# Side chains at the interface of a minibinder for L-rhamnose mutarotase

The target was L-rhamnose mutarotase from Hyphomicrobiales.

Target sequence: MPRHAWVLEVRPGFEDEYKRRHDEIWPELVEEIRRAGQRNYAVFRHGLTLFGTFECDDIEKVYAVMKDSEVFKRWGAFNANIMKAEINPETGYPYLLPKAWELEG

Starting binder sequence: SDKLYKAMIYISNNDDAYDKLMENEDFADKFIGLDVTSPDATEKMKEIIEEAKDDLDPEVVETLLDIL

All structures and effects on binding described here were a prediction model's presumably reasonable guesses, and none was measured.

## Helix 1 and positions beyond it

The first design made three replacements in the starting binder: Y5F, Y18I and V36I. Y5, in helix 1, had rested against the target's K73. Y18, in helix 2, had touched target R11 and hydrogen-bonded to the backbone of target N81, while the loop residue V36 had met target A77 and F78.

Predicted affinity decreased sharply relative to the starting binder, which remained the template, meaning the best design so far and the basis for the next. The binder could not be placed on the target with confidence. The replacements removed a hydroxyl, exchanged a ring for a shorter branched chain and enlarged a loop residue, but their effects could not be separated.

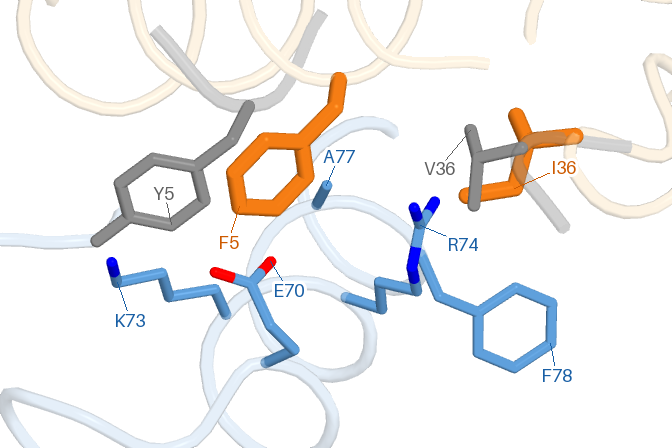
V36I and Y5F are shown near target E70, K73, R74, A77 and F78, with old side chains in gray, new ones in orange and target residues in blue. The close-ups each come from a single predicted structure, whose polar contacts are dashed; the text follows the consensus of the predictions, so the two can differ.

The next design carried E62K, a charge reversal in binder helix 5, where the glutamate had made no lasting contact with the target. Against the template, it was predicted to leave binding essentially unchanged. The lysine also stayed clear of the target, which probably explained why the sign of the charge mattered so little. The template kept E62.

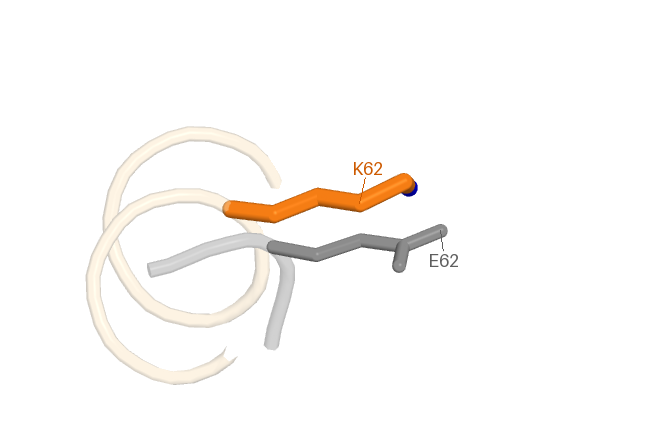
E62K is shown, with no target residue near enough to be drawn.

D2M, Y5W and E51A were then applied together. In helix 1, D2 had formed a salt bridge with target K73 while lying near the like-charged target E70, and Y5 had leaned on the same lysine. E51, in helix 4, had no regular partner on the target.

With these replacements, binding was expected to go down, and they were not kept. M2 and W5 both lay against K73, and A51 remained out of contact. Methionine removed the possible repulsion from E70 but also gave up the salt bridge. That trade may have been unfavorable, although the bulkier tryptophan or the alanine could also have contributed.

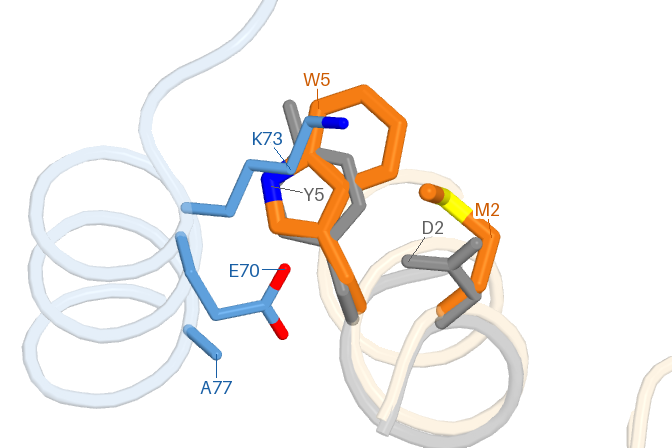
Y5W and D2M are shown with target E70, K73 and A77.

M8I altered a helix 1 residue that had lain across the target's A77 and A80. Computed affinity fell far below that of the template, and no reliable bound arrangement emerged, so M8 stayed. Alanines present a shallow, nonpolar surface that a flexible, unbranched methionine can follow closely. Isoleucine is just as hydrophobic but branches next to the backbone, and it probably could not take up the same shape.

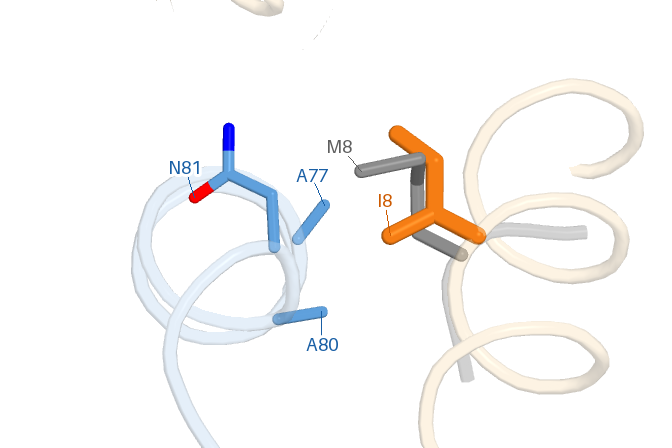
M8I is shown beside target A77, A80 and N81.

## Contacts with target R11, N81, W26 and K73

The replacement D15F fell in helix 2, where the aspartate had formed salt bridges with target R11 and K84 and had also pressed against the K84 side chain. It was predicted to make a much poorer binder than the template and was dropped. The model found no trustworthy placement for this design. A carboxylate complements these positively charged neighbors, and a neutral ring presumably left their charges without a partner.

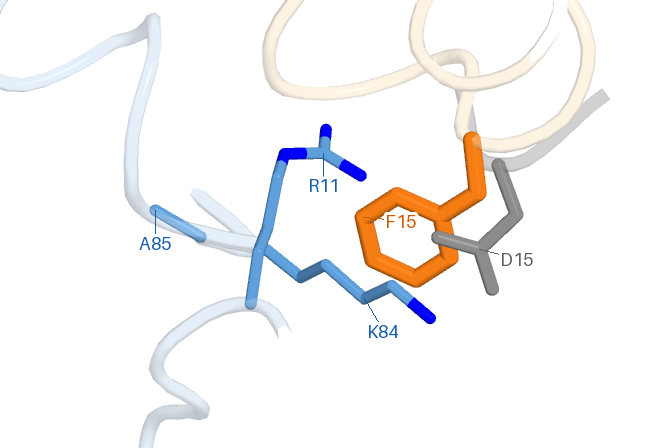
D15F is shown with target R11, K84 and A85.

I32V shortened a helix 3 side chain by one carbon. The isoleucine had touched target F14 and N81, and its backbone had hydrogen-bonded to N81. Modelled binding went down, so the template retained I32. Valine preserved the backbone hydrogen bond and the contact with F14, but its side chain no longer reached N81. The extra carbon of isoleucine apparently helped fill the space between these target residues.

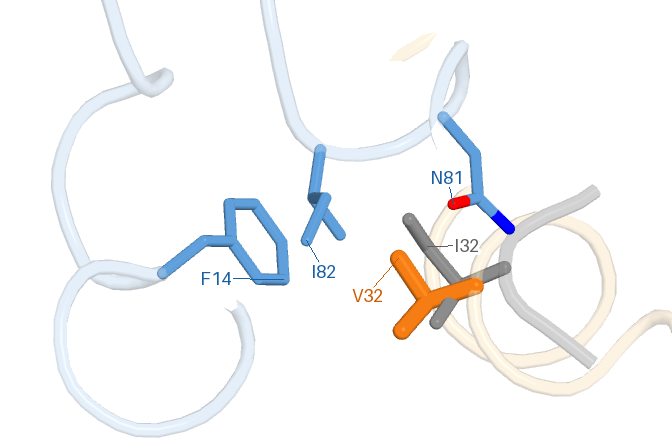
I32V is shown among target F14, N81 and I82.

T37N changed a binder loop residue that had rested on the target's W26. Predicted affinity increased greatly, and this design became the template. Asparagine kept the contact with W26 and added a hydrogen bond to target R74. Its amide extends farther than the threonine hydroxyl and can accept a hydrogen bond from arginine, which may have contributed. Asparagine also adopts backbone angles that are difficult for threonine, so a better loop shape was another possible cause.

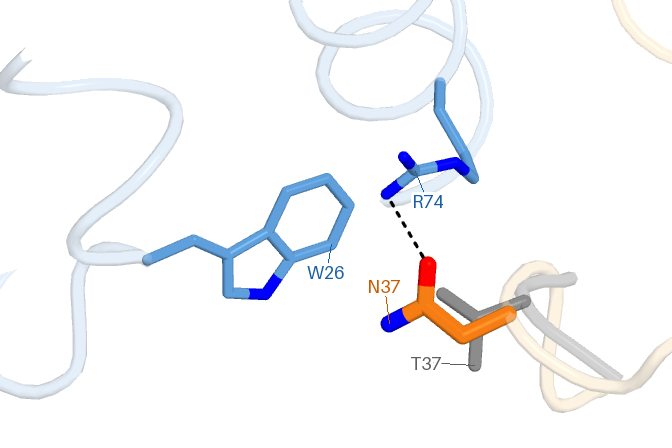
T37N is shown next to target W26 and R74.

Y18G removed a helix 2 side chain that, in the new template, lay against target R11 and N81 and hydrogen-bonded to the N81 backbone. This was predicted to leave a far poorer binder, and Y18 was retained. The position of the binder on the target became uncertain. Glycine offers neither a ring for packing nor a hydroxyl for hydrogen bonding, and it tends to loosen helices, so the design probably lost both contacts and local order.

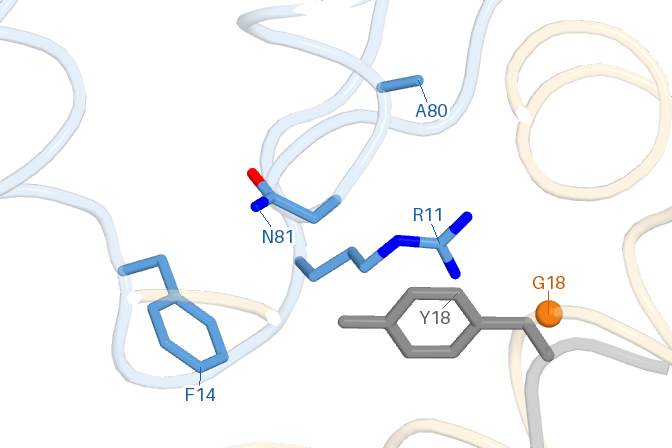
Y18G is shown with target R11, F14, A80 and N81.

Y5F was next applied alone, taking only the hydroxyl from the helix 1 tyrosine that sat against target K73. Binding was expected to go down steeply, and the template was unchanged. Phenylalanine still touched K73, but elsewhere the backbone hydrogen bond from binder I32 to target N81 disappeared.

Y5 had shown no hydrogen bond to the target, so its own contacts did not explain the size of the effect. The distant loss suggested a shift in how the binder sat. An apparently conservative replacement could therefore disturb more than its immediate surroundings.

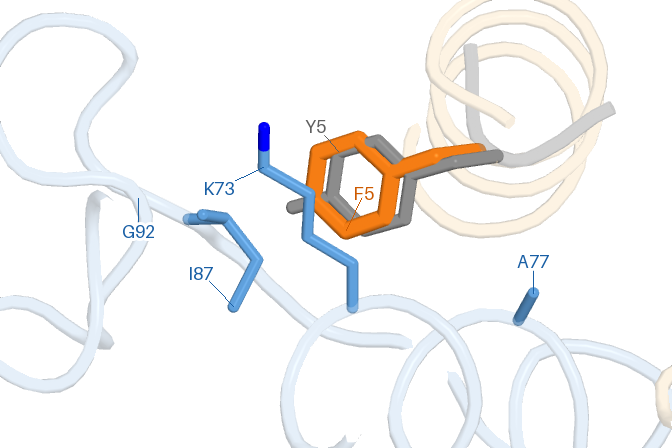
Y5F is shown with target K73, A77, I87 and G92.

## The periphery and the nonpolar contacts

Another design combined E23A in helix 2 with K44E and E51A in helix 4. None of the original residues had been in steady contact with the target. Computed affinity increased over that of the template, and all three replacements were carried forward.

The new residues also stayed away from the target, so direct contacts offered no explanation. Alanine favors helices, and rearranging surface charges can alter a binder's stability, either of which might have helped. No single replacement could be credited. E51A had also appeared in the unfavorable design with D2M and Y5W, which showed how little a combined result said about one member.

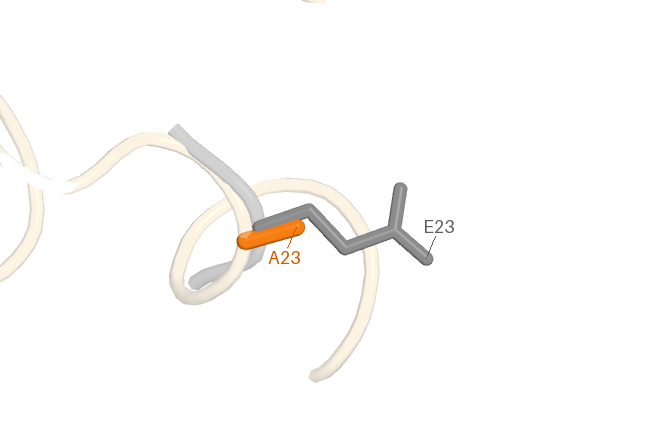
E23A is shown, with no target residue within drawing range.

I11Y, M22V and N37Y were introduced together. I11, in helix 1, had only grazed target R11, and M22, in helix 2, had contacted target F14. N37 had lain on target W26 and hydrogen-bonded to target R74.

The set was predicted to give a much poorer binder than the template and was discarded. No dependable complex was obtained. The tyrosines may have crowded their sites, or the shorter valine may have fallen away from F14, but the design did not distinguish among these possibilities.

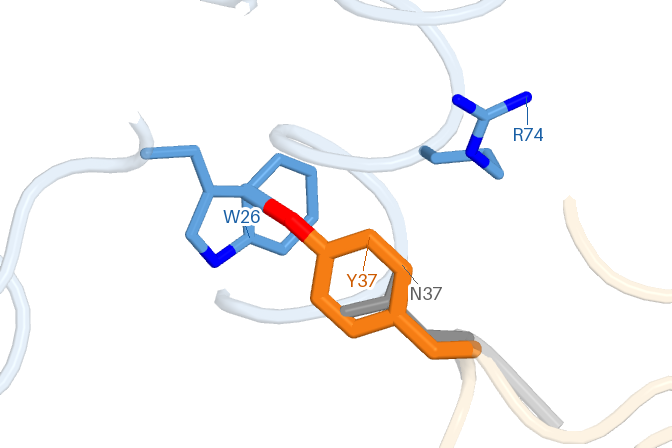
N37Y is shown near target W26 and R74.

M8Y returned to the helix 1 methionine that covered target A77 and A80. With tyrosine there, modelled binding went down a long way, and methionine was again retained. The ring still touched both alanines, so merely reaching them was not enough. Taken with M8I, this suggested that the site needed a slender, adaptable side chain, which neither a branched residue nor a rigid ring supplied.

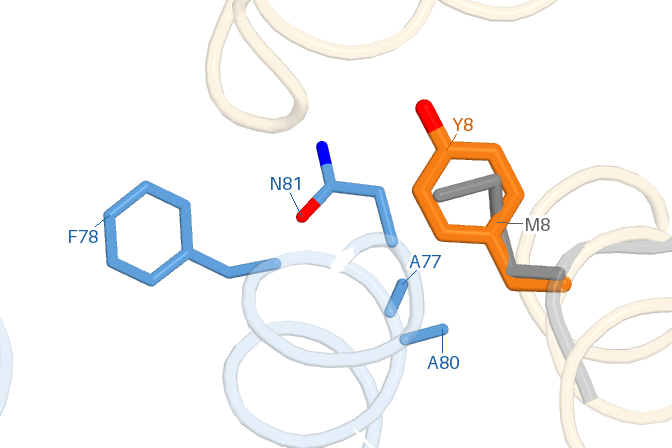
M8Y is shown against target A77, F78, A80 and N81.

L21I exchanged one isomer for another in helix 2, at a position with no persistent target contact. Predicted affinity increased, and the design became the new template.

I21 did not engage the target either, but other contacts changed. Binder I9 came against target I87, and binder N13 gained a hydrogen bond to the backbone of target A85. Binder D15 lost its close packing with target K84 while keeping the salt bridge. The replacement may have adjusted the binder's internal packing and so presented helix 1 more favorably.

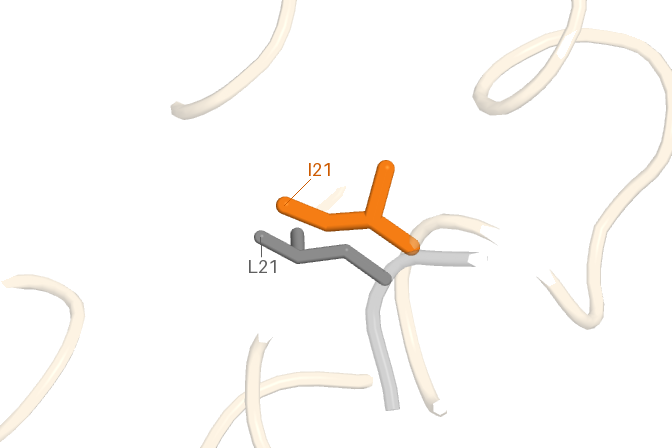
L21I is shown, with no target residue close enough to appear.

## Binder Y18, the loop and the salt bridges

Y18I was then made by itself. The helix 2 tyrosine had contacted target R11 and N81 and hydrogen-bonded to the N81 backbone. The replacement was predicted to leave a far poorer binder than the template and was not adopted.

Isoleucine still touched R11 but lost N81 altogether. Binder S12 also lost its hydrogen bonds to the backbones of target M83 and A85, and binder D15 lost its salt bridge with R11. Since neither glycine nor isoleucine could stand in for it, the long ring and terminal hydroxyl of tyrosine probably helped hold this whole polar network in register.

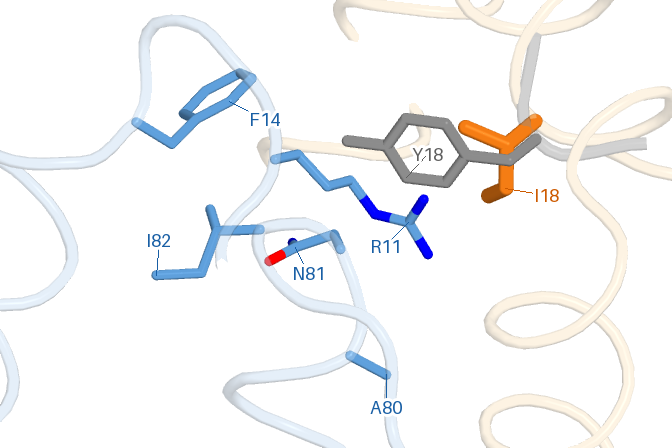
Y18I is shown with target R11, F14, A80, N81 and I82.

N37E placed a negative charge in the binder loop. In this template, N37 rested on target W26 but no longer showed its hydrogen bond to target R74. Binding was expected to go down substantially, so asparagine stayed.

Glutamate kept the W26 contact and formed a salt bridge with R74. However, binder V36 lost its contact with W26, and binder S12 lost its hydrogen bonds to the M83 and A85 backbones. The longer side chain may have reached the arginine at the cost of displacing the binder. The advantage of asparagine thus seemed to lie more in its fit within the loop than in simply bonding to R74.

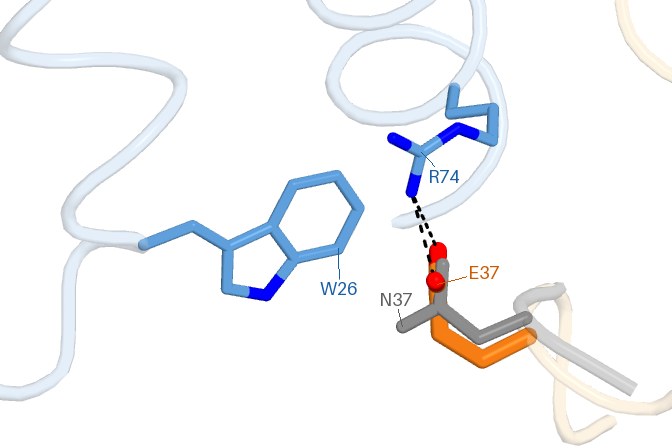
N37E is shown beside target W26 and R74.

V36Y enlarged the neighboring loop residue, which had nestled among target W26, A77 and F78. Computed affinity decreased greatly, and the template kept V36. Tyrosine maintained contact with A77 and F78 but not with W26. A compact valine could meet the whole nonpolar patch at once, whereas the ring was probably too large to settle into it.

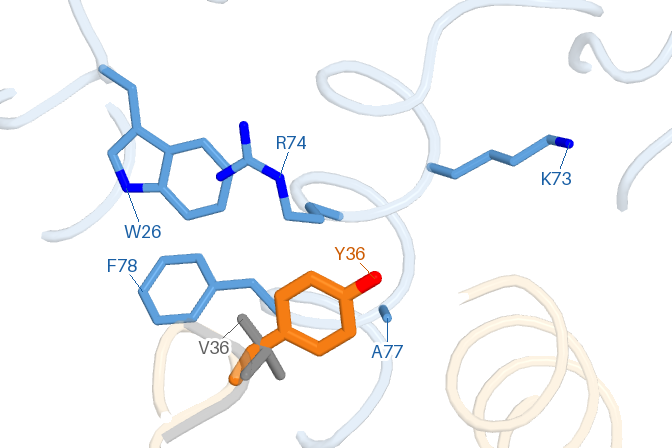
V36Y is shown with target W26, K73, R74, A77 and F78.

D2L, D15G and F31M were combined in one design. D2 had paired with target K73 near the like-charged E70, and D15 had paired with target R11 and K84. F31, in helix 3, had lain against target N81 and hydrogen-bonded to it through the binder backbone.

These replacements were predicted to make a much poorer binder and were not kept. The model could not settle on a bound position. Removing the acidic partners of the target's basic residues was a plausible cause, consistent with D15F, but helix loosening by glycine or the loss of the F31 ring could also have mattered.

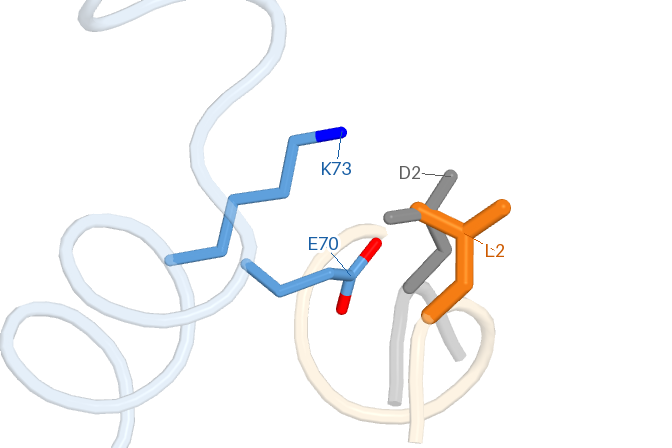
D2L is shown near target E70 and K73.

## What the target wants from a binder

The best design overall was the template established by L21I, which also carried E23A, T37N, K44E and E51A. It was predicted to bind far better than the starting binder, with a confidently modelled interface.

Best binder sequence: SDKLYKAMIYISNNDDAYDKIMANEDFADKFIGLDVNSPDATEEMKEIIEAAKDDLDPEVVETLLDIL

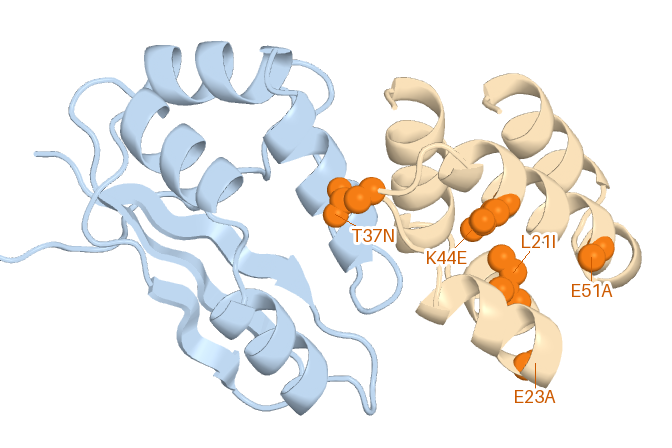
The final complex is shown with the target in pale blue, the binder in pale orange and the side chains that differ from the start as orange spheres.

The predictions favored closely fitted side chains on the target's nonpolar surfaces: flexible M8 across A77 and A80, isoleucine at binder position 32 between F14 and N81, and compact V36 among W26, A77 and F78. They also favored tyrosine at binder position 5 against K73, and a small, neutral asparagine at position 37 beside W26.

Around target R11 and N81 to A85, the predictions favored an organized polar network, with binder Y18 reaching the N81 backbone and acidic D15 pairing with R11 and K84. Binder S12 and N13 bonded to the target backbone there but were never varied. Binder D2, which paired with K73, and M22 and F31, which met F14 and N81 respectively, were changed only in combinations, so their individual importance remained uncertain.

The predictions argued against branching or a ring at position 8, shortening position 32, adding bulk at position 36, giving up the charge of D15 or replacing either Y5 or Y18, even by phenylalanine in the case of Y5. They also disfavored glutamate at position 37 despite its salt bridge. Apart from T37N, the changes they favored lay away from the target, where they may have supported the existing contacts through the binder's own structure.